Engineer: What surface does this minibinder cover on Rvan_3519, the UPF0235 protein from Rhodomicrobium?

The target sequence is: MRPERTGSGPMDLPATAKPDGVLLHVRLTPKASSARVAGVEAFDGKPVLKAYVTTPPEDGKANAALVVLVASWLGVPKSSVSMAAGQKSRLKTVAVAGKADDLLAKIAICLDVAAKKEGERDG

The starting binder is: QLLESLTIEVDGETFTISNEDLRHVLRSGGYTRLWKVPFRGDTLYFILYRYVDEDGRDYITARVYDRDFNLIYSIDVNAETGEIAAVVRRRYAQ

The two are predicted to dock like this:
Amino acid sequence: MRPERTGSGPMDLPATAKPDGVLLHVRLTPKASSARVAGVEAFDGKPVLKAYVTTPPEDGKANAALVVLVASWLGVPKSSVSMAAGQKSRLKTVAVAGKADDLLAKIAICLDVAAKKEGERDG
Amino acid sequence: QLLESLTIEVDGETFTISNEDLRHVLRSGGYTRLWKVPFRGDTLYFILYRYVDEDGRDYITARVYDRDFNLIYSIDVNAETGEIAAVVRRRYAQ
């Protein structure tokens, strides 16, 4: 039996495994009405996590809010989450320290929860 | 890439990850591929990813989790040789 025969074709997660954790690839929208994670989209042919924060974009405020959002979203300590790249870009790379396989599983399951919340808001 | 496919077993049922999916993960720079699989009234999460350990060994890893983060099945395969390095199989509670 192939997994995709259940109607849920494969998707690429916006994350890469590292020995000390994962890199999470994020498209960040500041000045939003709420802070949230809203699923995955393709950006320049690559999967990215859609994330929203309420802060202005400048002076590192949006980056700091993103770190807090990711830590809360995954249920991990804020100290395990840091900006790895994209400090001056809407396209961010966020490092999350920990066991990569555990973190990838958390990302997968948390994305399912995020998709349900977005569907409820639209529907 | 030596693998034609990767077989995963959950509670007597077998699932096959295709050569195309394996090549995709190896070529994508390590992005993880996810399937959501309805299974006996539950949802199982199949993840496939490339993992390079601290010694530089390159693996293809497939893991199956339930919604509560319980590991149901995993297989680690040497990405270069196709040799199975580890298999974990847990009893699936209904």
């Amino acid at each position: 039996m192939r997994p995709e025969r259940t109607g849920s074709g494969p998707m690429d997660l916006p994350a890469t495994a590292k020995p000390d954790g994962v890199l999470l690839h994020v498209r960040l929208t500041p000045k939003a009405s709420s802070a949230r994670v809203a699923g995955v989209e393709a950006f320049d042919g690559k999967p990215v996590l859609k994330a929203y924060v309420t802060t202005p974009p400048e002076d590192g405020k949006a980056n700091a809010a993103l770190v807090v959002l990711v830590a809360s979203w995954l249920g991990v300590p804020k100290s395990s989450v840091s900006m790895a790249a994209g400090q001056k870009s809407r396209l961010k790379t966020v490092a999350v320290a920990g066991k990569a396989d555990d973190l990838l599983a958390k990302i997968a399951i948390c994305l399912d929860v995020a998709a349900k919340k977005e569907g409820e808001r639209d529907g | 890439q030596l693998l034609e496919s990767l077989t995963i077993e959950v509670d007597g049922e077998t699932f096959t990850i295709s050569n195309e999916d394996l090549r995709h993960v190896l070529r994508s720079g390590g992005y993880t591929r996810l399937w959501k699989v309805p299974f006996r009234g539950d949802t199982l999460y199949f993840i496939l990813y490339r993992y390079v350990d601290e010694d530089g060994r390159d693996y293809i890893t497939a893991r199956v989790y339930d919604r509560d983060f319980n590991l149901i099945y995993s297989i680690d395969v040497n990405a270069e040789t196709g040799e199975i390095a580890a298999v974990v199989r847990r009893r699936y509670a209904q």

Analyst: It covers the target's N-terminal stretch from M1 through A17, and a helix face where L104, A105, A108 and I109 lie between acidic D101 and D112. All structures and binding effects here are computed, not measured.

Engineer: Is Y49F/F69Q in the binder tolerated without loss of affinity?

Analyst: Yes, and predicted affinity even improves. On strand 4, binder F49 sheds a hydroxyl and stays against target D101 and L104. The binder's loop residue Q69 still rests on target A105, K106 and I109, and its amide adds a hydrogen bond to the backbone of target D102. Either change could be responsible, and both carry forward in the best design so far.

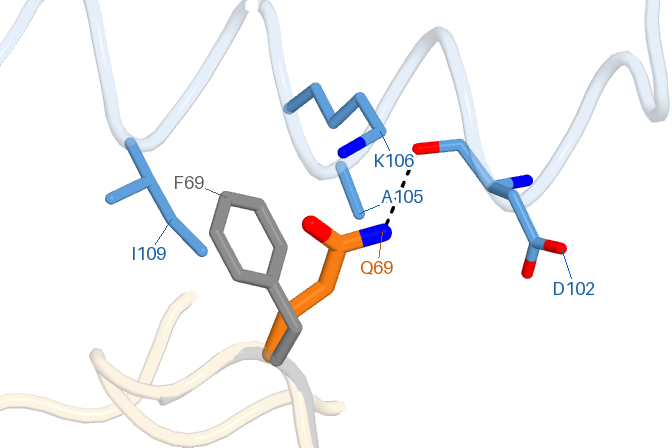
F69Q beside target D102, A105, K106 and I109, with the old side chain gray, the new one orange and target residues blue. The close-ups each come from a single predicted structure, whose polar contacts are dashed; some don't hold up in repeat predictions, and the text doesn't count them.

Engineer: Does the T14S/D21R/Y31N/W35Y mutant hold the target more tightly?

Analyst: Seemingly not; its predicted grip loosens greatly. Binder Y31 lies against target T16, K46 and P47, whereas the small N31 only grazes target A15 and P47. Binder Y35 keeps target P10 but trades P3 and E4 for M1. Lost aromatic surface is a plausible cause, though the other changes may contribute.

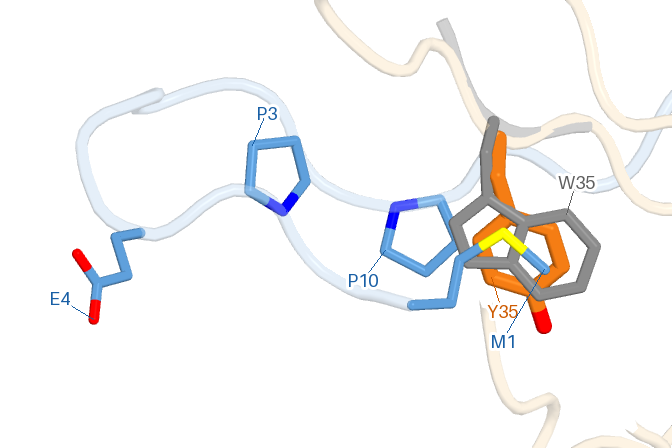
W35Y with target M1, P3, E4 and P10.

Engineer: Is binding better after L34Q/R63Y, or not?

Analyst: It's predicted to be far worse. On strand 3, binder Q34 keeps its backbone hydrogen bond to target M11 but stops nestling against that residue, and puts a polar amide beside target L13 and A108. Binder Y63 gives up the salt bridge to target D101. Either could be costly.

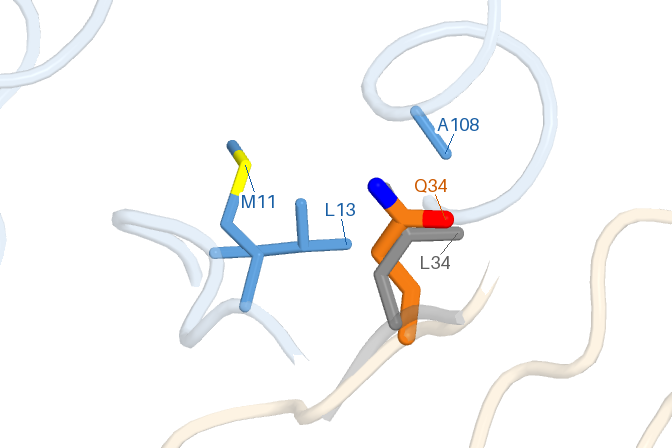
L34Q with target M11, L13 and A108.

Engineer: If you tried T14W/R50M, what would you anticipate?

Analyst: Essentially no difference in predicted binding. Before and after, binder positions 14 and 50 only brush target M1 and A17, respectively, so the added hydrophobic surface seems to go unused. Neither change is kept.

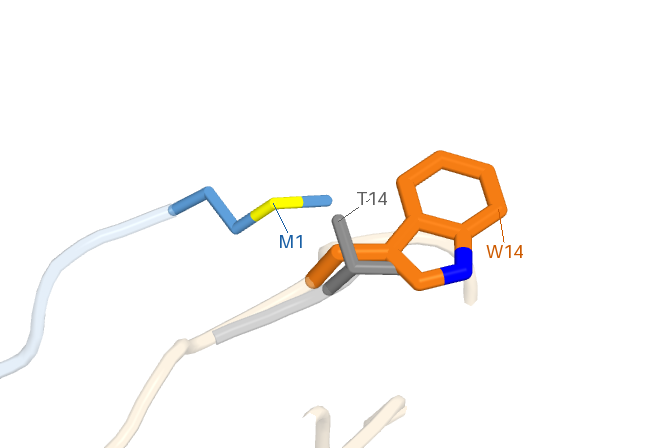
T14W with target M1.

Engineer: Can the binder take L34F/F49R without losing affinity?

Analyst: No, predicted affinity falls sharply, and there is no reliable bound structure to read contacts from. I suspect a charged arginine suits the spot beside target L104 poorly, but the bulkier binder F34 could also interfere.

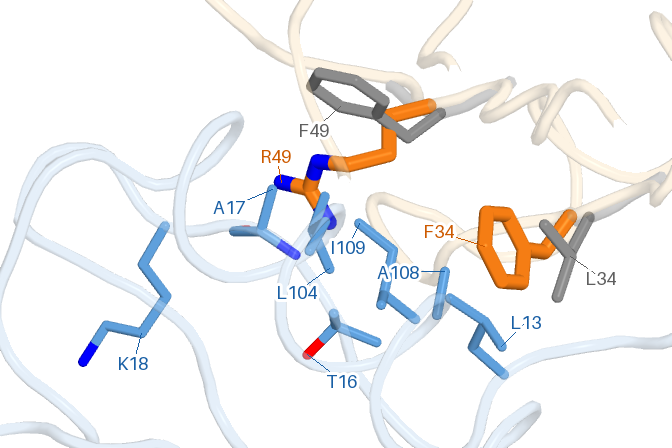
L34F/F49R laid onto the earlier design's pose, with target residues including L13, A17, L104 and A108.

Engineer: Does R33K/L34F/K36L/V52M hold on more tightly?

Analyst: Seemingly not; the modelled grip loosens. Binder K33 preserves the salt bridge to target D12, and binder F34 reaches further, to target D12 and L111. However, binder L36 cannot pair with the charge of target D112, and binder H24 loses target D12. The extra packing apparently fails to repay those polar losses.

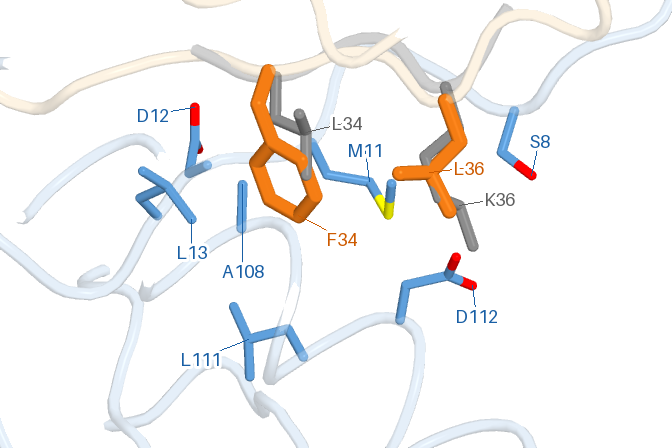
L34F/K36L with target residues including M11, D12, L111 and D112.

Engineer: Is binding better after T14V/L34T/I47K/Q69S?

Analyst: No, it's computed to be much worse, and the binder's placement becomes uncertain. Binder L34 and I47 normally cover hydrophobic target residues, including L13 and L104. Shrinking one and charging the other may undermine that core.

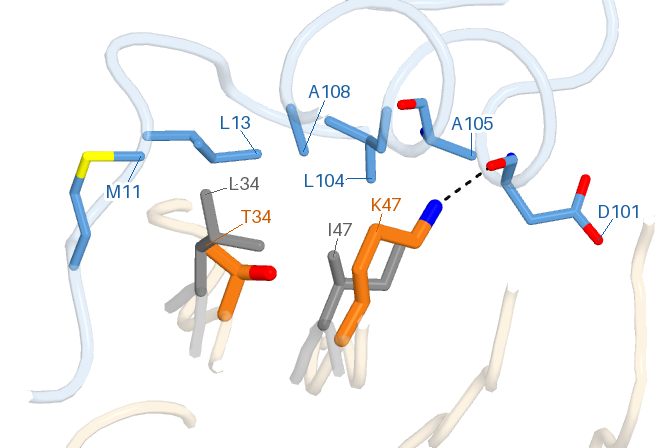
L34T/I47K with target M11, L13, D101, L104, A105 and A108.

Engineer: What would you expect from R33A/P38V/F46V/V52Y?

Analyst: A predicted decline. Binder A33 forfeits the salt bridge to target D12, and the shorter binder V46 no longer reaches target P3. Binder V38 gains a backbone hydrogen bond with target E4, but that seemingly doesn't compensate.

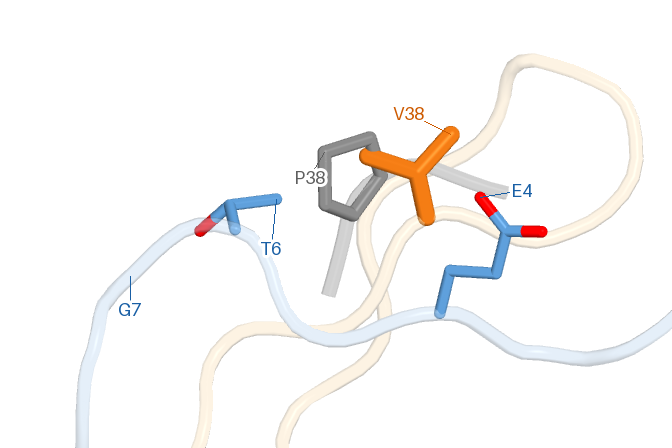
P38V with target E4, T6 and G7.

Engineer: Is T14M/F49K tolerated?

Analyst: No, much of the predicted affinity is lost, and no trustworthy arrangement emerges. Binder position 14 is peripheral and accepts tryptophan, so suspicion falls on binder K49, which replaces a ring against target L104 with a charge.

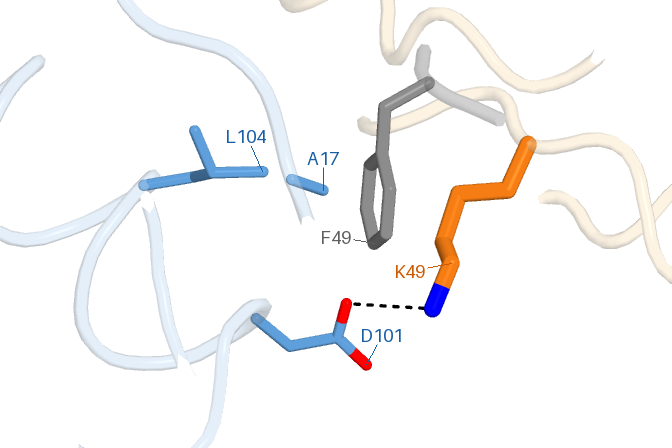
F49K with target A17, D101 and L104.

Engineer: Does the I47L/R50I mutant grip more tightly?

Analyst: Seemingly not; its predicted grip stays similar. Binder L47 keeps target L104 and adds A105, while binder I50 loses a marginal contact with target A17. Position 47 appears to accept another aliphatic shape, but the best design so far stands.

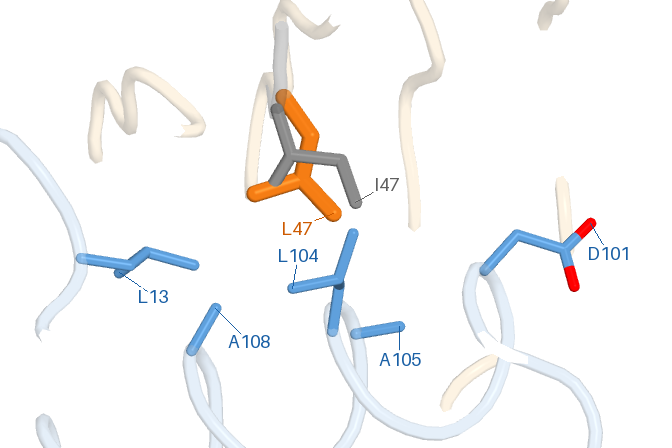
I47L with target L13, D101, L104, A105 and A108.

Engineer: Is binding better after S18Y/H24Y, or not?

Analyst: Not better; the prediction is about the same, so neither is kept. On helix 1, binder Y24 hydrogen-bonds to target D12 just as histidine does, suggesting either polar ring serves. Binder Y18 finds no lasting partner.

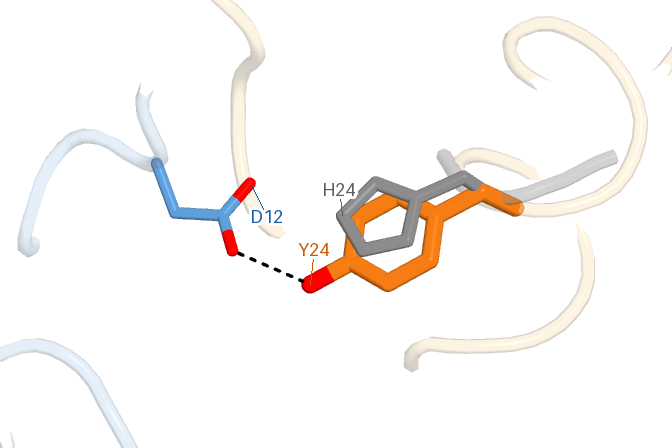
H24Y with target D12.

Engineer: What outcome would you anticipate for F15Y/I47L/T61R/V87E?

Analyst: An improvement in predicted binding. On strand 5, binder R61 forms a salt bridge with target D101, which threonine doesn't reach. Binder Y15 keeps target P3 but leaves M1, binder L47 shifts from target L104 to A105, and binder E87 stays off the interface. The bridge is an appealing explanation, but it isn't isolated here. This becomes the best design so far.

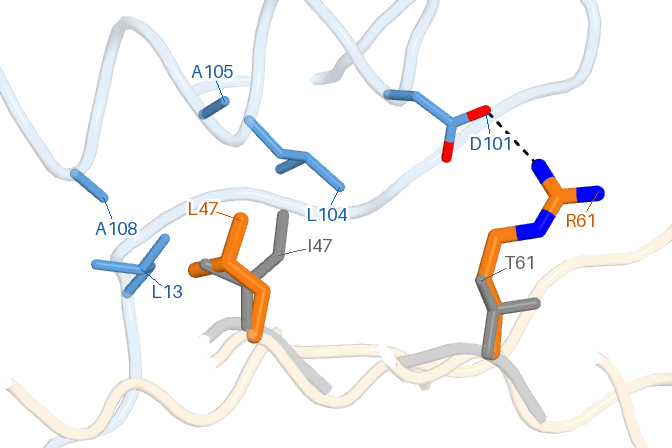
I47L/T61R with target L13, D101, L104, A105 and A108.

Engineer: Is L22V/S74A tolerated without loss of affinity?

Analyst: Yes, and modelled affinity even rises, so both changes carry forward. Neither position steadily touches the target, so any effect is presumably indirect. Elsewhere, binder T14 gains a backbone hydrogen bond with target M1, binder Y15 settles against that methionine, and binder W35 hydrogen-bonds to target E4.

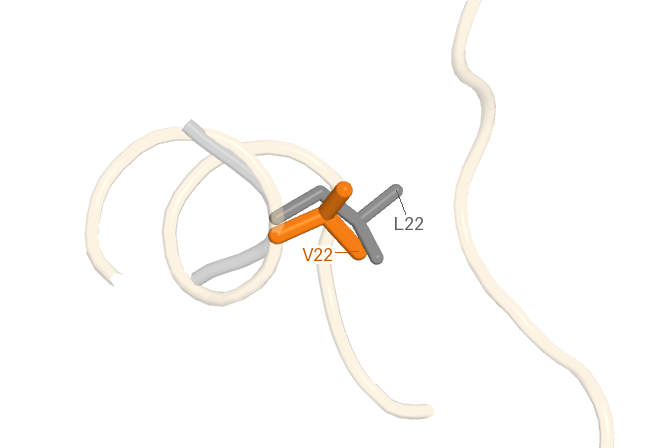
L22V, with no target residue close enough to draw.

Engineer: Does Y15P/D66H hold the target more tightly?

Analyst: Seemingly not; its computed grip weakens. Binder P15 loses target M1 and P3, and binder T14 and T16 lose their backbone hydrogen bonds to target M1. Proline fits strands poorly and probably distorts this edge. Binder position 66 merely skims target I109 either way.

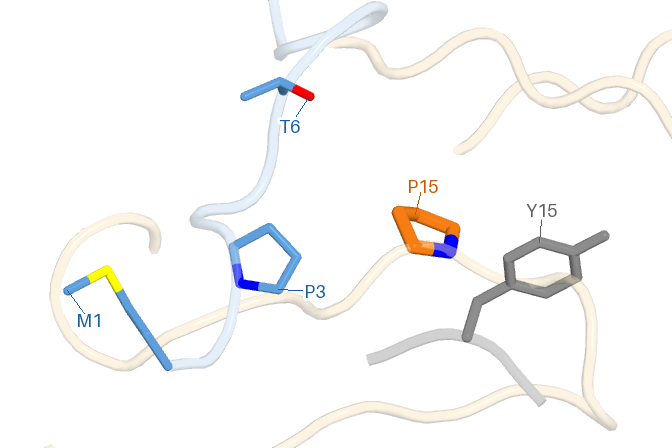
Y15P with target M1, P3 and T6.

Engineer: Is binding better after R61A/D66T/Q69N/I72L?

Analyst: No, it's predicted to be about level, and the mutant isn't kept. Binder A61 loses the salt bridge to target D101, and the shorter binder N69 retains only target I109. So that bridge and the hydrogen bond to target D102 both look dispensable in this setting.

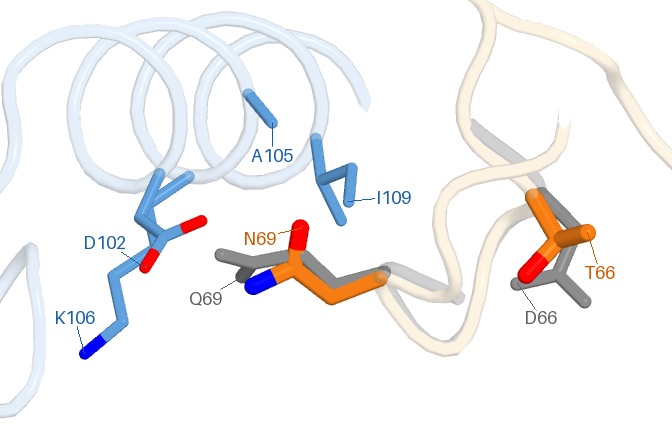
Q69N/D66T with target D102, A105, K106 and I109.

Engineer: If you tried T16H/R61P, what would you expect?

Analyst: Essentially the same predicted binding. Binder H16 keeps the backbone hydrogen bond to target M1 and also leans against it. Binder P61 drops the bridge to target D101, again without evident net cost. The best design so far stays.

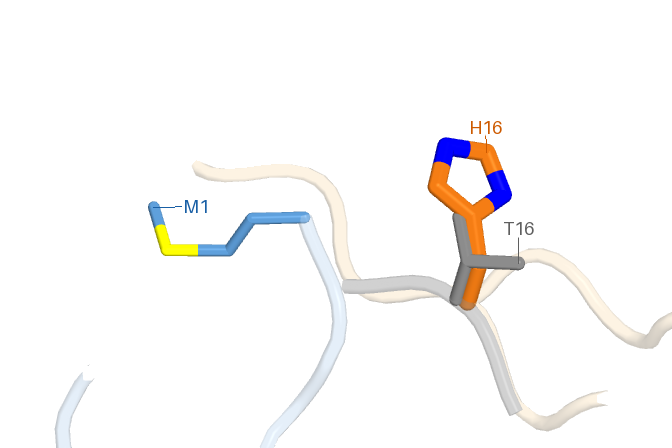
T16H with target M1.

Engineer: Is S18D/D53E tolerated?

Analyst: Yes, with predicted affinity about unchanged, and it isn't adopted. Binder D18 turns a glancing contact with target R2 into a salt bridge, while binder E53 still hardly meets target P19. A charge pair on a loop may gain little over contact with water.

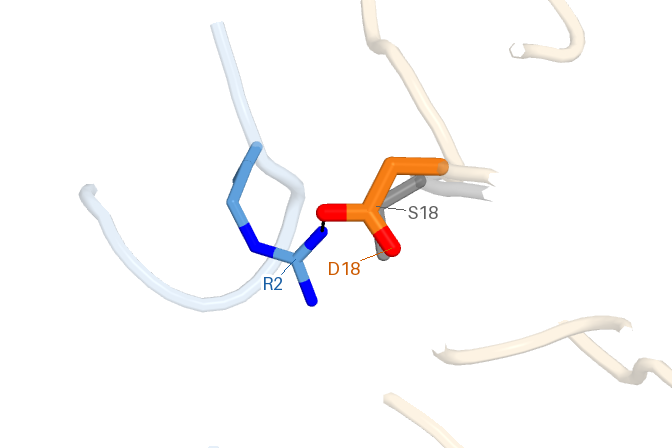
S18D with target R2.

Engineer: Does the R33Y/E54W mutant hold on more tightly?

Analyst: Seemingly not; the modelled grip is similar, and neither change stays. Binder Y33 loses the salt bridge to target D12 but lies along target P10, M11 and D12. Binder W54 extends from target P19 to D20. Broader packing may offset the missing charge pair.

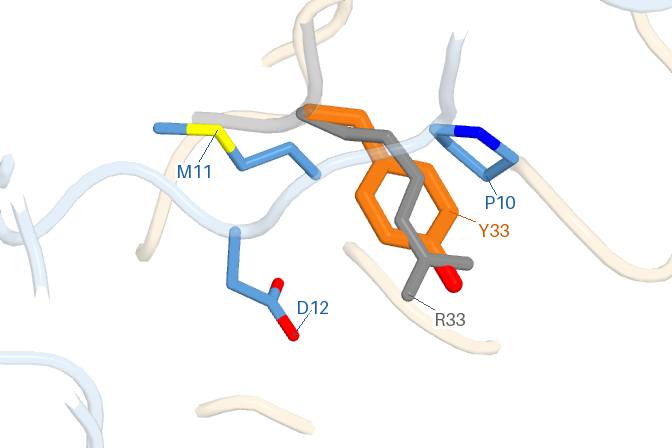
R33Y with target P10, M11 and D12.

Engineer: Is binding better after R33H/D66L, or not?

Analyst: It's predicted to be worse. Binder H33 replaces the salt bridge with hydrogen bonds to target D12 and the backbone of target M11, while binder L66 only grazes target I109. Binder T14, Y15 and T16 also lose their hold on target M1, which may matter, though the local contacts don't explain why it happens.

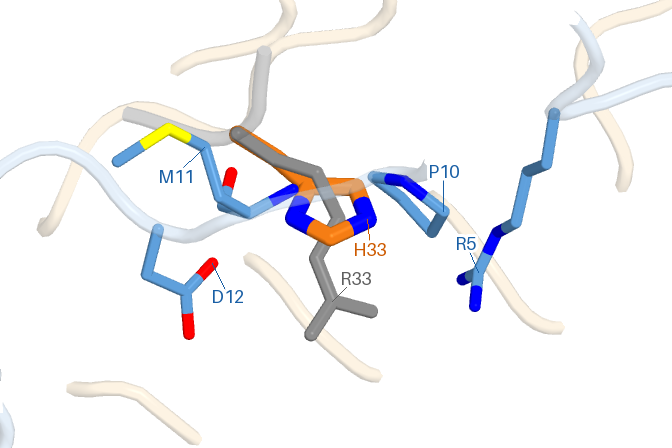
R33H with target R5, P10, M11 and D12.

Engineer: Which design comes out best overall?

Analyst: The one carrying F15Y/L22V/I47L/Y49F/T61R/F69Q/S74A/V87E. It is predicted to bind far better than the start, with a confidently modelled interface.

Its sequence is: QLLESLTIEVDGETYTISNEDVRHVLRSGGYTRLWKVPFRGDTLYFLLFRYVDEDGRDYIRARVYDRDQNLIYAIDVNAETGEIAAEVRRRYAQ

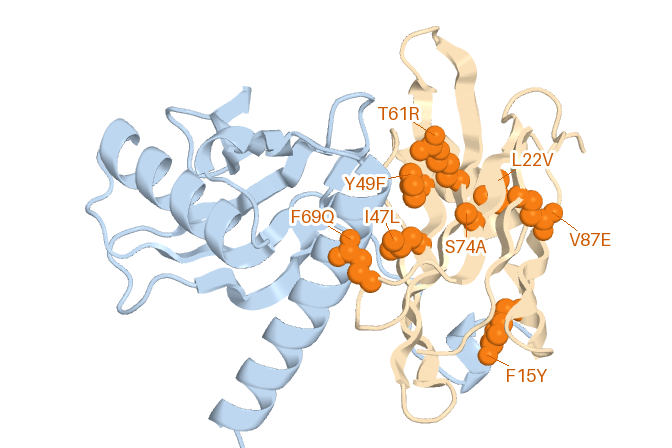
The whole final complex, with the target pale blue, the binder pale orange and side chains that differ from the start as orange spheres.

Engineer: So what does this target want from a binder?

Analyst: The predictions favor a hydrophobic center: leucine at binder position 34 against target M11, L13 and A108, with leucine or isoleucine at 47 and phenylalanine at 49 against target L104. Large aromatics at binder positions 31, 35 and 46 cover target prolines. Backbone hydrogen bonds tie binder positions 14 and 16 to target M1, and binder positions 32, 34 and 36 to the target's stretch from S8 to A15.

Around that center, they favor partners for the target's acids: binder K36 for D112, binder R63 for D101, and histidine or tyrosine at binder position 24 for D12. Binder position 33 does well with arginine or tyrosine, while salt bridges from binder positions 18 and 61 look optional.

They disfavor replacing binder L34, putting positive charges at 47 or 49, shrinking those aromatics, or placing proline at 15. Every mutant combines changes, so these preferences for individual positions remain inferences.